Researcher: The target is a YslB family protein from Exiguobacterium: MSQPTFAIELLRDYVLTDLLGDDYAQVIYWSGKRVARKFPIMTNDELSAFFIEAGWGQLTLLKEKGNKFLFELVPPPSTQEKATGYHQLEAGFLAEQIAGRFQCVAEATPM

The starting binder is an antibody Fv, with heavy-chain and light-chain variable domains: VH: EVQLQQSGAELVRPGASVKLSCTASGFTRTLPIVHWVKQRPEQGLEWIGRINTYDGDTRYAPKFQDKATITADTSSNTAYLQLSSLTSEDTAVYYCTRPEISPETYKLYWGQGTTLTVSS VL: DIQMTQTTSSLSASLGDRVTISCRASQDVKNQLNWYQQKPDGTVKLLIYYTSRLSSGVPSRFSGSGSGTDYSLTISNLEQEDIATYFCQQAFSTPWTFGGGTKVEIK

A model of the two together, with the target as the first chain:
Amino acid sequence: MSQPTFAIELLRDYVLTDLLGDDYAQVIYWSGKRVARKFPIMTNDELSAFFIEAGWGQLTLLKEKGNKFLFELVPPPSTQEKATGYHQLEAGFLAEQIAGRFQCVAEATPM
Amino acid sequence: EVQLQQSGAELVRPGASVKLSCTASGFTRTLPIVHWVKQRPEQGLEWIGRINTYDGDTRYAPKFQDKATITADTSSNTAYLQLSSLTSEDTAVYYCTRPEISPETYKLYWGQGTTLTVSS
Amino acid sequence: DIQMTQTTSSLSASLGDRVTISCRASQDVKNQLNWYQQKPDGTVKLLIYYTSRLSSGVPSRFSGSGSGTDYSLTISNLEQEDIATYFCQQAFSTPWTFGGGTKVEIK
């Protein structure tokens, strides 16, 4: 079954951007954290599987050193050319899952 | 309704191999991770490993690396645990488990267990 | 591997009692600690995840607490259906590891 790509585009690209305006990246990042609190994830395997199920793309942990994590996200083709701020939803979600895992405050920076 | 249905009890001879199955039904949001757990009465619960059924990636506890092989058939929503070179130490109940994405709560489903008896 | 220890292998209590089951990890598991109930017929279910969060459908008489290496499960008002073996399990790192279990019986 293919994902409803146009429905996602309408919501993320047109409705949310119009509603949030210049605050889009910041607000959607915090929204990502709130969503993460609603969907507890226990392992890195489950986290990657959630990204696929959510239509956010392939998430791979590249490096873990100390208190820093480097992830690679390969987004679906429909979002590959979006500006870095577009993926702040995914960044906020990931940051909050890591924060919960280690009982700390965590922040993520898409590059 | 969500179910993990495991294959029936097995009685096998030492040195043989066996393949146990775990079939998922009723899942509404795919989280394609299946774990296998071994239980012996005096040894408690031991994690054997897991498979990511999306890409077939597996990971094993070190003590099961040369004993167990985990596979999956996505067309039938079935995961398998193959145990080789069976000995009396493999006599146990084997469980499969699978998480499901659920708002506000974590859900981890367990199969009913499969009893394996290795006897001469 | 992270070792999980439940020093009490069995306990007997009366209906209505408060029962506390302890679990100790060999290293900090960052609250990634689950509790499972195994009934005498072998069925297993998740009771508590992330130390203190109740899984769906679990009665409120069950509660979990702890941090670092020390965790506990409490049954505030023991009922007949609570006759089972209770296992702790860390989900902090692979391989997942379980405590040896604590069997709860009614006097």
């Amino acid at each position: 079954m293919s994902q409803p790509t146009f429905a996602i585009e309408l919501l993320r690209d047109y409705v949310l951007t119009d509603l949030l305006g210049d605050d889009y990246a910041q607000v959607i990042y915090w929204s990502g954290k709130r969503v993460a609190r609603k969907f507890p994830i226990m392992t890195n395997d489950e986290l990657s599987a959630f990204f696929i199920e959510a239509g956010w793309g392939q998430l791979t942990l590249l490096k873990e050193k100390g208190n820093k994590f480097l992830f690679e996200l390969v987004p679906p083709p429909s979002t590959q050319e979006k500006a870095t701020g577009y993926h702040q939803l995914e960044a906020g979600f990931l940051a909050e899952q890591i924060a919960g895992r280690f009982q700390c405050v965590a922040e993520a920076t898409p590059m | 309704e969500v179910q993990l249905q495991q294959s029936g009890a097995e009685l096998v001879r030492p040195g043989a191999s066996v393949k146990l199955s775990c079939t998922a039904s009723g899942f509404t949001r795919t989280l394609p991770i299946v774990h296998w757990v071994k239980q012996r009465p005096e040894q408690g619960l031991e994690w054997i490993g897991r498979i990511n059924t999306y890409d077939g990636d597996t990971r094993y506890a070190p003590k099961f690396q040369d004993k167990a092989t985990i596979t999956a058939d996505t067309s039938s929503n079935t995961a398998y645990l193959q145990l080789s070179s069976l000995t009396s130490e493999d006599t146990a109940v084997y469980y499969c488990t699978r998480p499901e994405i659920s708002p506000e709560t974590y859900k981890l489903y367990w199969g009913q267990g499969t009893t394996l008896t290795v006897s001469s | 591997d992270i070792q999980m220890t439940q020093t009490t292998s069995s306990l007997s209590a009366s209906l209505g009692d408060r029962v506390t089951i302890s679990c100790r990890a060999s290293q900090d598991v960052k609250n990634q600690l689950n509790w499972y109930q195994q009934k005498p017929d072998g069925t297993v279910k998740l009771l508590i995840y992330y130390t203190s969060r109740l899984s769906s459908g679990v009665p409120s008489r069950f509660s979990g607490s702890g941090s670092g290496t020390d965790y506990s499960l409490t049954i505030s008002n023991l009922e007949q259906e609570d006759i089972a073996t209770y296992f702790c399990q860390q989900a902090f790192s692979t391989p997942w590891t379980f405590g040896g279990g604590t069997k709860v019986e009614i006097k």

Where does it sit?

Modeller: It covers target helix residues including K38, D45, E46, A49, F50, I52, E53, R101 and F102, along with loop residues F39 to T43 and Q103. The site mixes exposed hydrophobic side chains with charged ones. Numbering runs sequentially along each chain, without an antibody numbering scheme. All structures and outcomes here are computed rather than measured, with binding judged from the modelled interfaces. Each mutant is built on the best design so far, the reference, and compared with it.

Researcher: What happens with heavy-chain I to V at position 33, plus light-chain K to R at position 30 and Y to Q at position 49?

Modeller: This mutant is expected to be a weaker binder. In the reference, those residues rest against target D45, F102 and P40, respectively. The mutant cannot be placed reliably, so its contacts are unknown. Shortening isoleucine and removing an aromatic ring could both cost packing, but neither can be singled out.

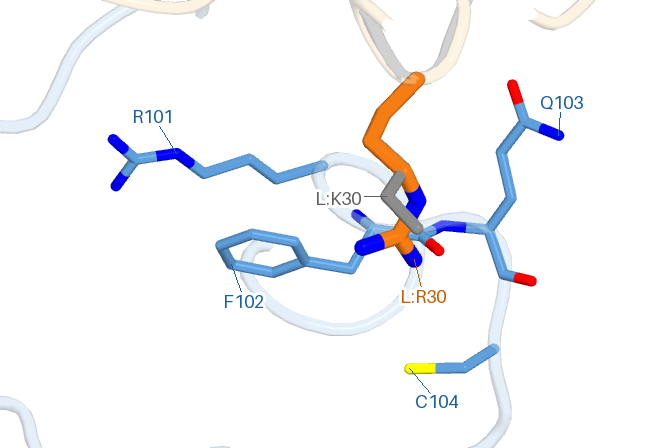
Light-chain K to R at position 30, laid onto the earlier pose near target R101, F102 and Q103, with the old side chain gray, the new one orange and target residues blue. Dashes in these pictures mark polar contacts in a single prediction; only those that persist from model to model count as bonds in the text.

Researcher: And heavy-chain R to G at position 29 and Y to D at position 106, with light-chain Y to R at position 49?

Modeller: A much weaker binder is expected, with no trustworthy pose. Heavy-chain R29 only grazes target F39, but the two tyrosines cover target P40. Heavy-chain Y106, in CDR-H3, also packs against target M42 and E46 and hydrogen-bonds to E46. Aspartate there would plausibly lose that packing and repel the glutamate.

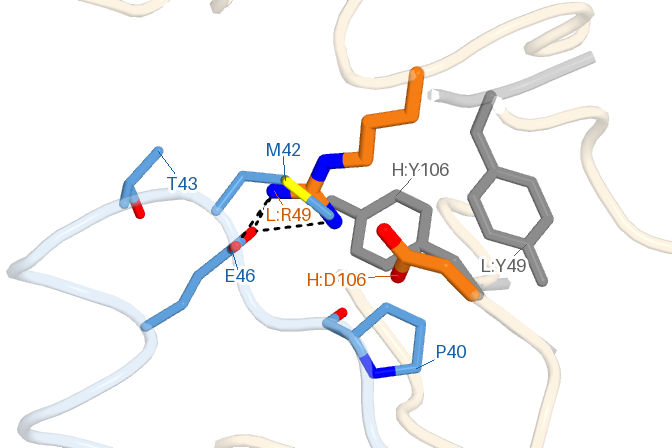
Heavy-chain Y to D at position 106 and light-chain Y to R at position 49, with target P40, M42, T43 and E46.

Researcher: What about light-chain R to Y at position 53 alone?

Modeller: It is expected to bind about as well as the reference. Neither side chain at this CDR-L2 position makes steady contact with the target, which probably explains the indifference.

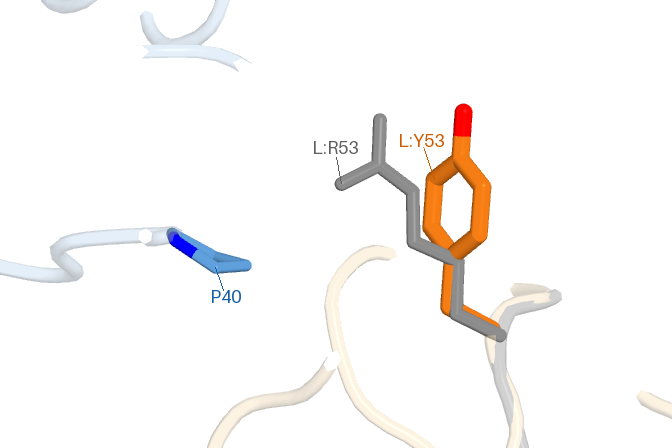
Light-chain R to Y at position 53, with target P40.

Researcher: Suppose the heavy chain takes T to I at position 30, L to S at position 31 and Y to D at position 54.

Modeller: Predicted binding stays about level. Heavy-chain L31 lies against target E46, A49 and F50, whereas serine just brushes E46. Aspartate gives up most of the tyrosine's contact with target I52, position 30 loses its faint touch on target E53, and heavy-chain I101 leaves target F39. A new salt bridge from heavy-chain R29 to target E53 may offset these losses.

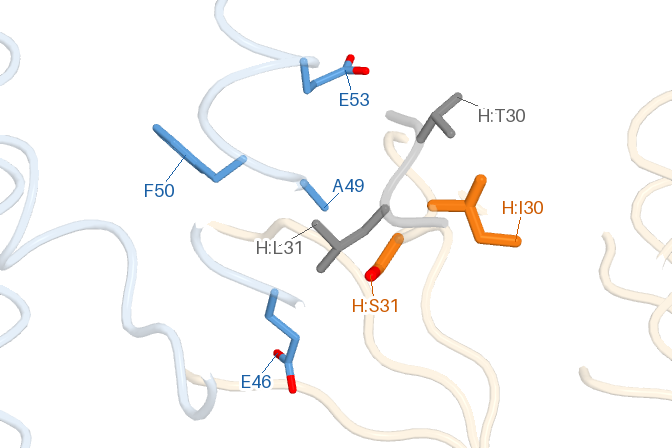
Heavy-chain L to S at position 31 and T to I at position 30, with target E46, A49, F50 and E53.

Researcher: How does light-chain Q to E at position 32 fare?

Modeller: No real change in binding is expected. This CDR-L1 glutamine packs against target R101 and hydrogen-bonds to its backbone. Glutamate, lacking the amide donor, only skims target M42 and R101, so that bond appears dispensable.

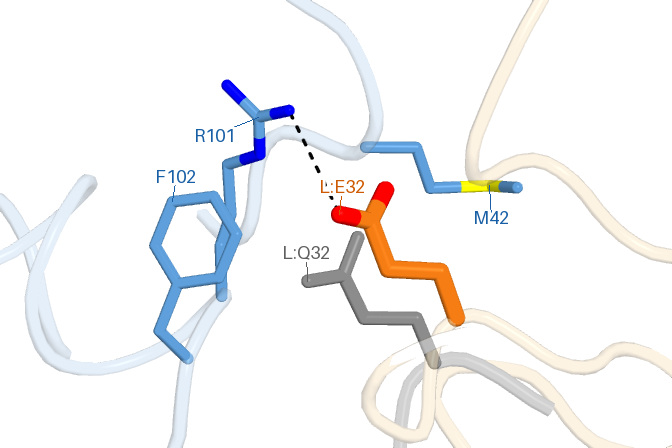
Light-chain Q to E at position 32, with target M42, R101 and F102.

Researcher: Take heavy-chain Y to A at position 54 and I to L at position 101, with light-chain W to L at position 96.

Modeller: The mutant is expected to be a comparable binder. Alanine still reaches target I52. Heavy-chain L101 keeps target F39 and F50 while losing E53, suggesting that either aliphatic side chain suits those rings. Light-chain L96 largely lets go of target T43, while light-chain F92 gains a backbone hydrogen bond to target R101.

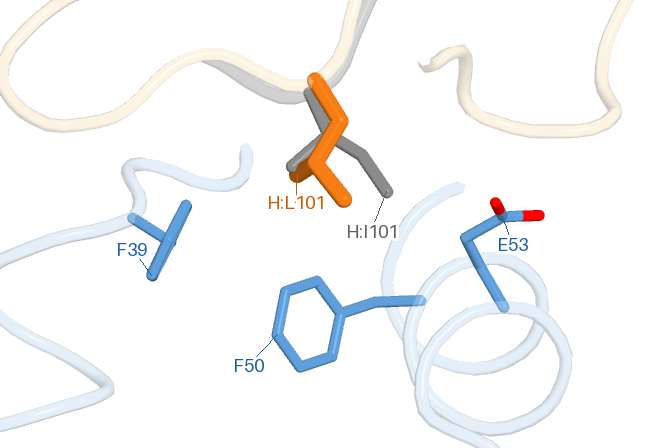
Heavy-chain I to L at position 101, with target F39, F50 and E53.

Researcher: And heavy-chain E to D at position 104?

Modeller: That is expected to give a stronger binder, and it becomes the reference. This CDR-H3 glutamate meets target K38 only through a hydrogen bond between backbones. Aspartate keeps the bond, packs against the lysine and forms a salt bridge with it, while heavy-chain P103 also settles against K38. The shorter side chain seems to position the same charge better.

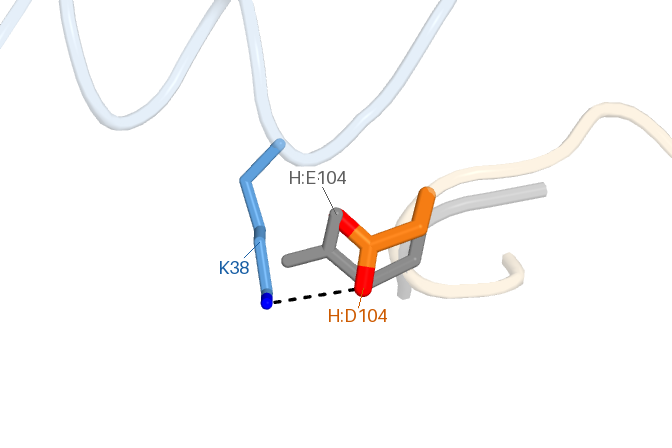
Heavy-chain E to D at position 104, with target K38.

Researcher: What comes of heavy-chain R to Y at position 29, P to L at position 99 and Y to F at position 106?

Modeller: The prediction is a far weaker binder, whose placement is uncertain. Heavy-chain R29 hardly touches the target, but heavy-chain P99 and Y106 both meet target E46. Phenylalanine cannot donate the tyrosine's hydrogen bond, and leucine might crowd the site or alter the loop.

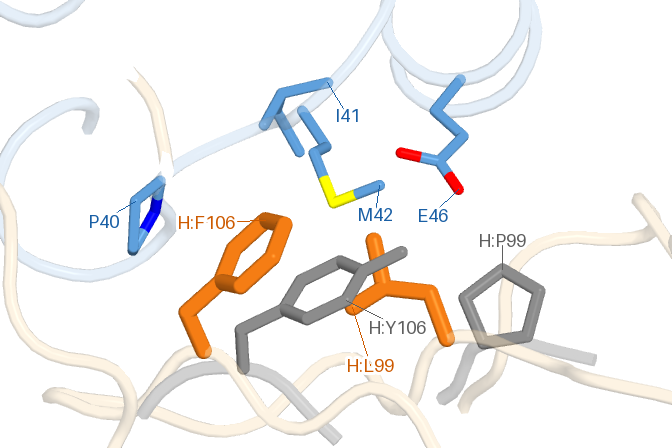
Heavy-chain Y to F at position 106 and P to L at position 99, with target P40, I41, M42 and E46.

Researcher: What if heavy-chain Y to F at position 106 comes with heavy-chain T to A at position 105 and light-chain A to T at position 91?

Modeller: This too is expected to be a much weaker binder. Phenylalanine stays against target M42 and E46 but loses the hydrogen bond and the packing on P40. Light-chain Y50 also loses its bond to the backbone of target I41. Heavy-chain position 105 grazes target P40 either way, and light-chain T91 gains packing on target T43. The missing hydroxyl is a likely cause, though it is not isolated.

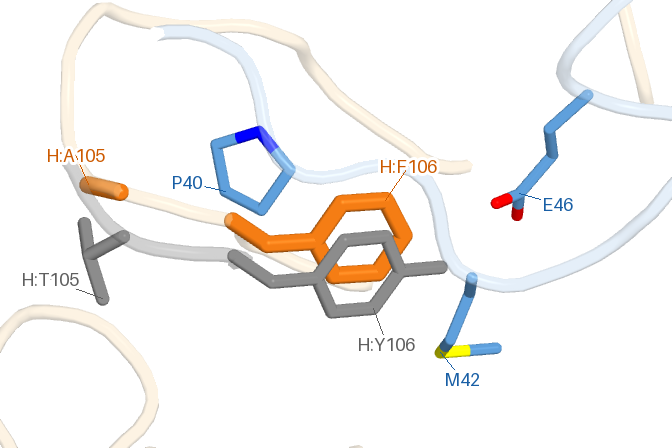
Heavy-chain Y to F at position 106 and T to A at position 105, with target P40, M42 and E46.

Researcher: Consider heavy-chain I to W at position 33, P to V at position 103 and D to I at position 104.

Modeller: Expected binding falls sharply, and no dependable pose emerges. Heavy-chain I33 fits against target D45 and A49, where tryptophan may be too bulky. The other substitutions remove the proline lying on target K38 and F39 and the charge paired with K38. Any of them could contribute.

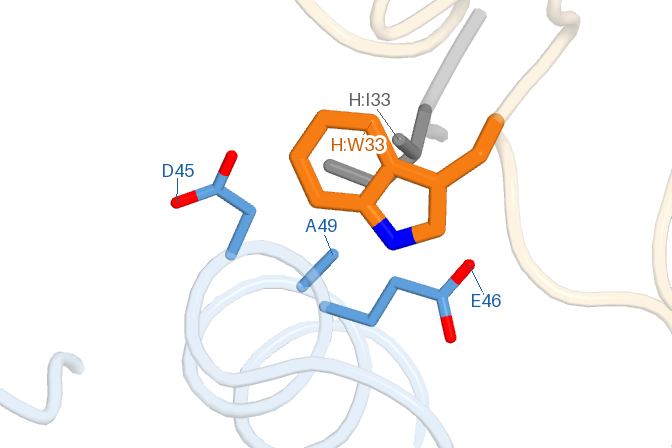
Heavy-chain I to W at position 33, with target D45, E46 and A49.

Researcher: How about heavy-chain S to R at position 102 and Y to R at position 106, with light-chain Q to T at position 32?

Modeller: A weaker binder is expected. Heavy-chain R106 forms a salt bridge with target E46 and keeps M42, but loses the ring's packing on P40 and E46. Heavy-chain position 102 remains peripheral, light-chain position 32 shifts from target R101 to M42, and light-chain W96 leaves target T43. Charge pairing alone apparently does not replace the tyrosine.

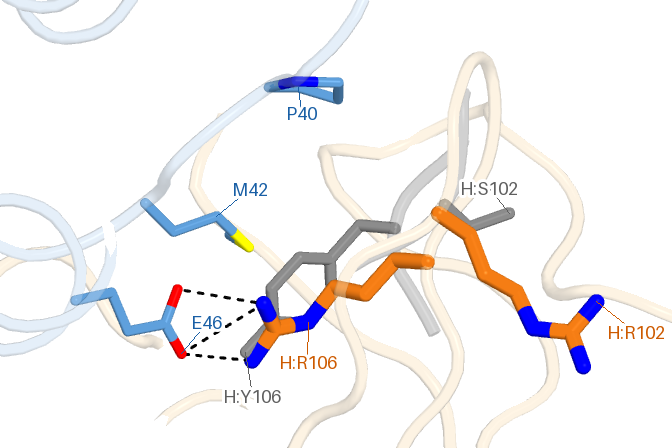
Heavy-chain Y to R at position 106 and S to R at position 102, with target P40, M42 and E46.

Researcher: And heavy-chain P to V at position 99, with light-chain Q to I at position 32 and W to Y at position 96?

Modeller: This one is expected to match the reference, roughly. Light-chain I32 trades target R101 for hydrophobic M42, which light-chain N34 now meets too. Light-chain Y96 exchanges packing on target T43 for a hydrogen bond to D45. Meanwhile, valine has less contact than proline with target E46, and CDR-H3 loses packing on target K38 and E53. Gains and losses seem to cancel.

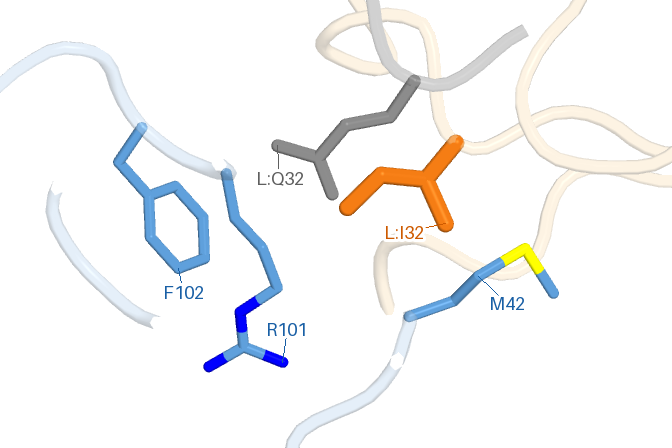
Light-chain Q to I at position 32, with target M42, R101 and F102.

Researcher: What do light-chain Y to F at position 49, Y to E at position 50 and F to W at position 92 do?

Modeller: They leave expected binding essentially unchanged. Light-chain F49 still covers target P40, so a ring seems sufficient there. Glutamate loses the tyrosine's bond to target I41 and its packing on M42 and R101. Tryptophan may compensate: unlike the phenylalanine it replaces, it packs against target R101 and F102, displacing light-chain Q32 and K30 as their partners, and makes a backbone hydrogen bond to R101.

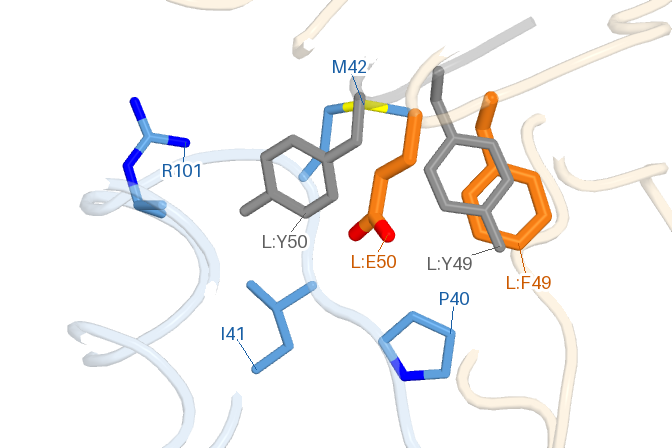
Light-chain Y to E at position 50 and Y to F at position 49, with target P40, I41, M42 and R101.

Researcher: Take heavy-chain I to V at position 101 and Y to G at position 106, with light-chain R to Y at position 53.

Modeller: The mutant is expected to be a far weaker binder, and its pose is unresolved. The light-chain substitution is neutral alone, which points toward the heavy chain. Valine shortens the side chain reaching target F39, F50 and E53, and glycine removes the one spanning target P40, M42 and E46.

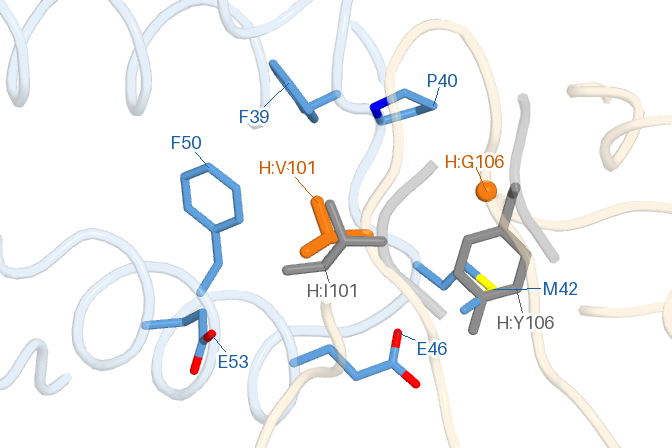
Heavy-chain I to V at position 101 and Y to G at position 106, with target F39, P40, M42, E46, F50 and E53.

Researcher: What about heavy-chain P to T at position 99 and S to Q at position 102, with light-chain Q to T at position 32?

Modeller: Together they are expected to make a stronger binder, and all are carried forward. Heavy-chain T99 hydrogen-bonds to target E46, where proline only packs; a small hydroxyl donor suits a carboxylate. Heavy-chain Q102 stays peripheral, and light-chain T32 loosens the contact with target R101. Heavy-chain P32 gains target E53, while light-chain W96 loses target T43. The new bond is a plausible explanation, without being tested alone.

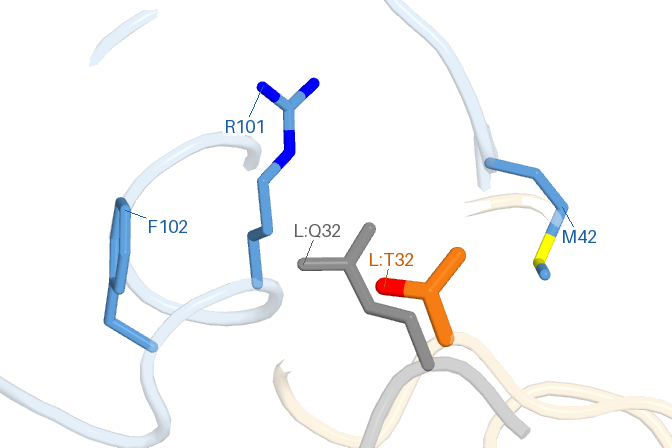
Light-chain Q to T at position 32, with target M42, R101 and F102.

Researcher: And heavy-chain N to M at position 52, with light-chain Y to D at position 50 and A to L at position 91?

Modeller: A stronger binder is expected, and this mutant becomes the reference. In CDR-H2, asparagine only brushes target I52, whereas the longer methionine lies along target D45, S48 and A49. In CDR-L3, leucine turns alanine's faint contacts with target M42 and T43 into packing, and light-chain W96 regains T43. Aspartate gives up the tyrosine's bond to target I41 and most of its packing. The added nonpolar contact probably outweighs that loss, though the credit cannot be divided.

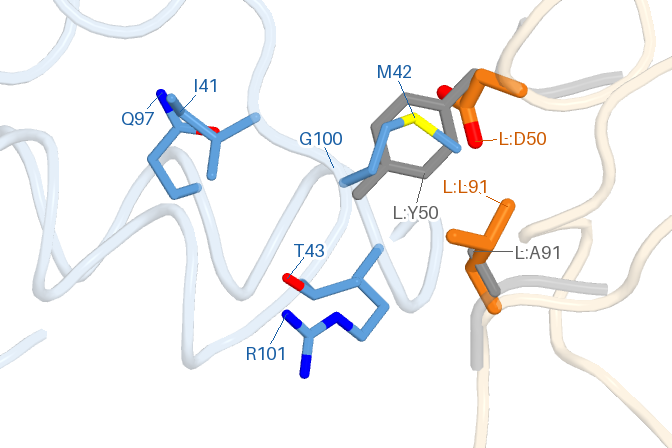
Light-chain Y to D at position 50 and A to L at position 91, with target I41, M42, T43, Q97, G100 and R101.

Researcher: What happens with heavy-chain Q to T at position 102 and D to N at position 104, plus light-chain K to Y at position 30?

Modeller: The mutant is expected to be neither a stronger nor a weaker binder. Asparagine keeps the backbone bond to target K38 but loses the salt bridge and packing, and heavy-chain P103 also leaves K38. Light-chain Y30 loses target F102, and heavy-chain position 102 stays marginal. The contacts do not explain why these losses cost so little, but the salt bridge seems optional in this setting.

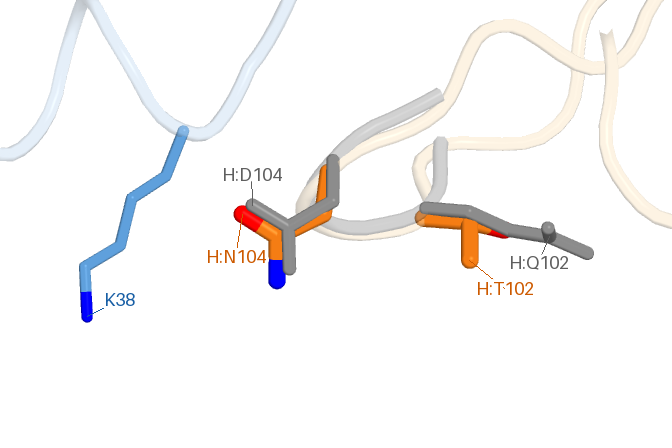
Heavy-chain D to N at position 104 and Q to T at position 102, with target K38.

Researcher: Which design comes out best overall?

Modeller: The one carrying heavy-chain M52, T99, Q102 and D104 with light-chain T32, D50 and L91. It is expected to be a much stronger binder than the starting design, and its interface is confidently predicted.

Its sequence is: VH: EVQLQQSGAELVRPGASVKLSCTASGFTRTLPIVHWVKQRPEQGLEWIGRIMTYDGDTRYAPKFQDKATITADTSSNTAYLQLSSLTSEDTAVYYCTRTEIQPDTYKLYWGQGTTLTVSS VL: DIQMTQTTSSLSASLGDRVTISCRASQDVKNTLNWYQQKPDGTVKLLIYDTSRLSSGVPSRFSGSGSGTDYSLTISNLEQEDIATYFCQQLFSTPWTFGGGTKVEIK

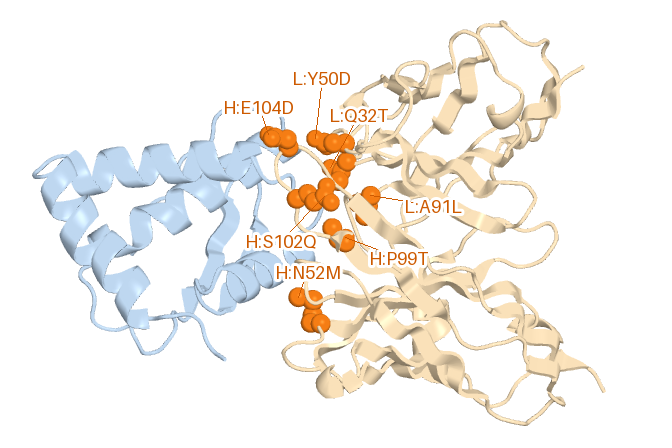
The whole final complex, with the target pale blue, the binder pale orange and side chains that differ from the start as orange spheres.

Researcher: So what does this target want from a binder?

Modeller: The predictions favor tyrosine at heavy-chain position 106, covering target P40 and M42 while hydrogen-bonding to E46. Every mutant replacing it is expected to be weaker, although each carries other substitutions. They also favor an aliphatic heavy-chain residue 101 against target F39 and F50, a small hydrogen-bond donor at heavy-chain 99 for target E46, and aspartate over glutamate at heavy-chain 104 beside target K38. Heavy-chain R50 pairs with target D45 in both the starting and final designs, but is never varied.

Around that core, the best design puts nonpolar side chains at heavy-chain 52 along the target helix and light-chain 91 against target M42 and T43, and keeps a ring at light-chain 49 over target P40. Light-chain positions 32, 50 and 53 and heavy-chain 54 appear tolerant. The predictions argue against removing the ring or hydroxyl at heavy-chain 106 and, more tentatively, against resizing heavy-chain I33 or putting a nonaromatic polar residue at light-chain 49.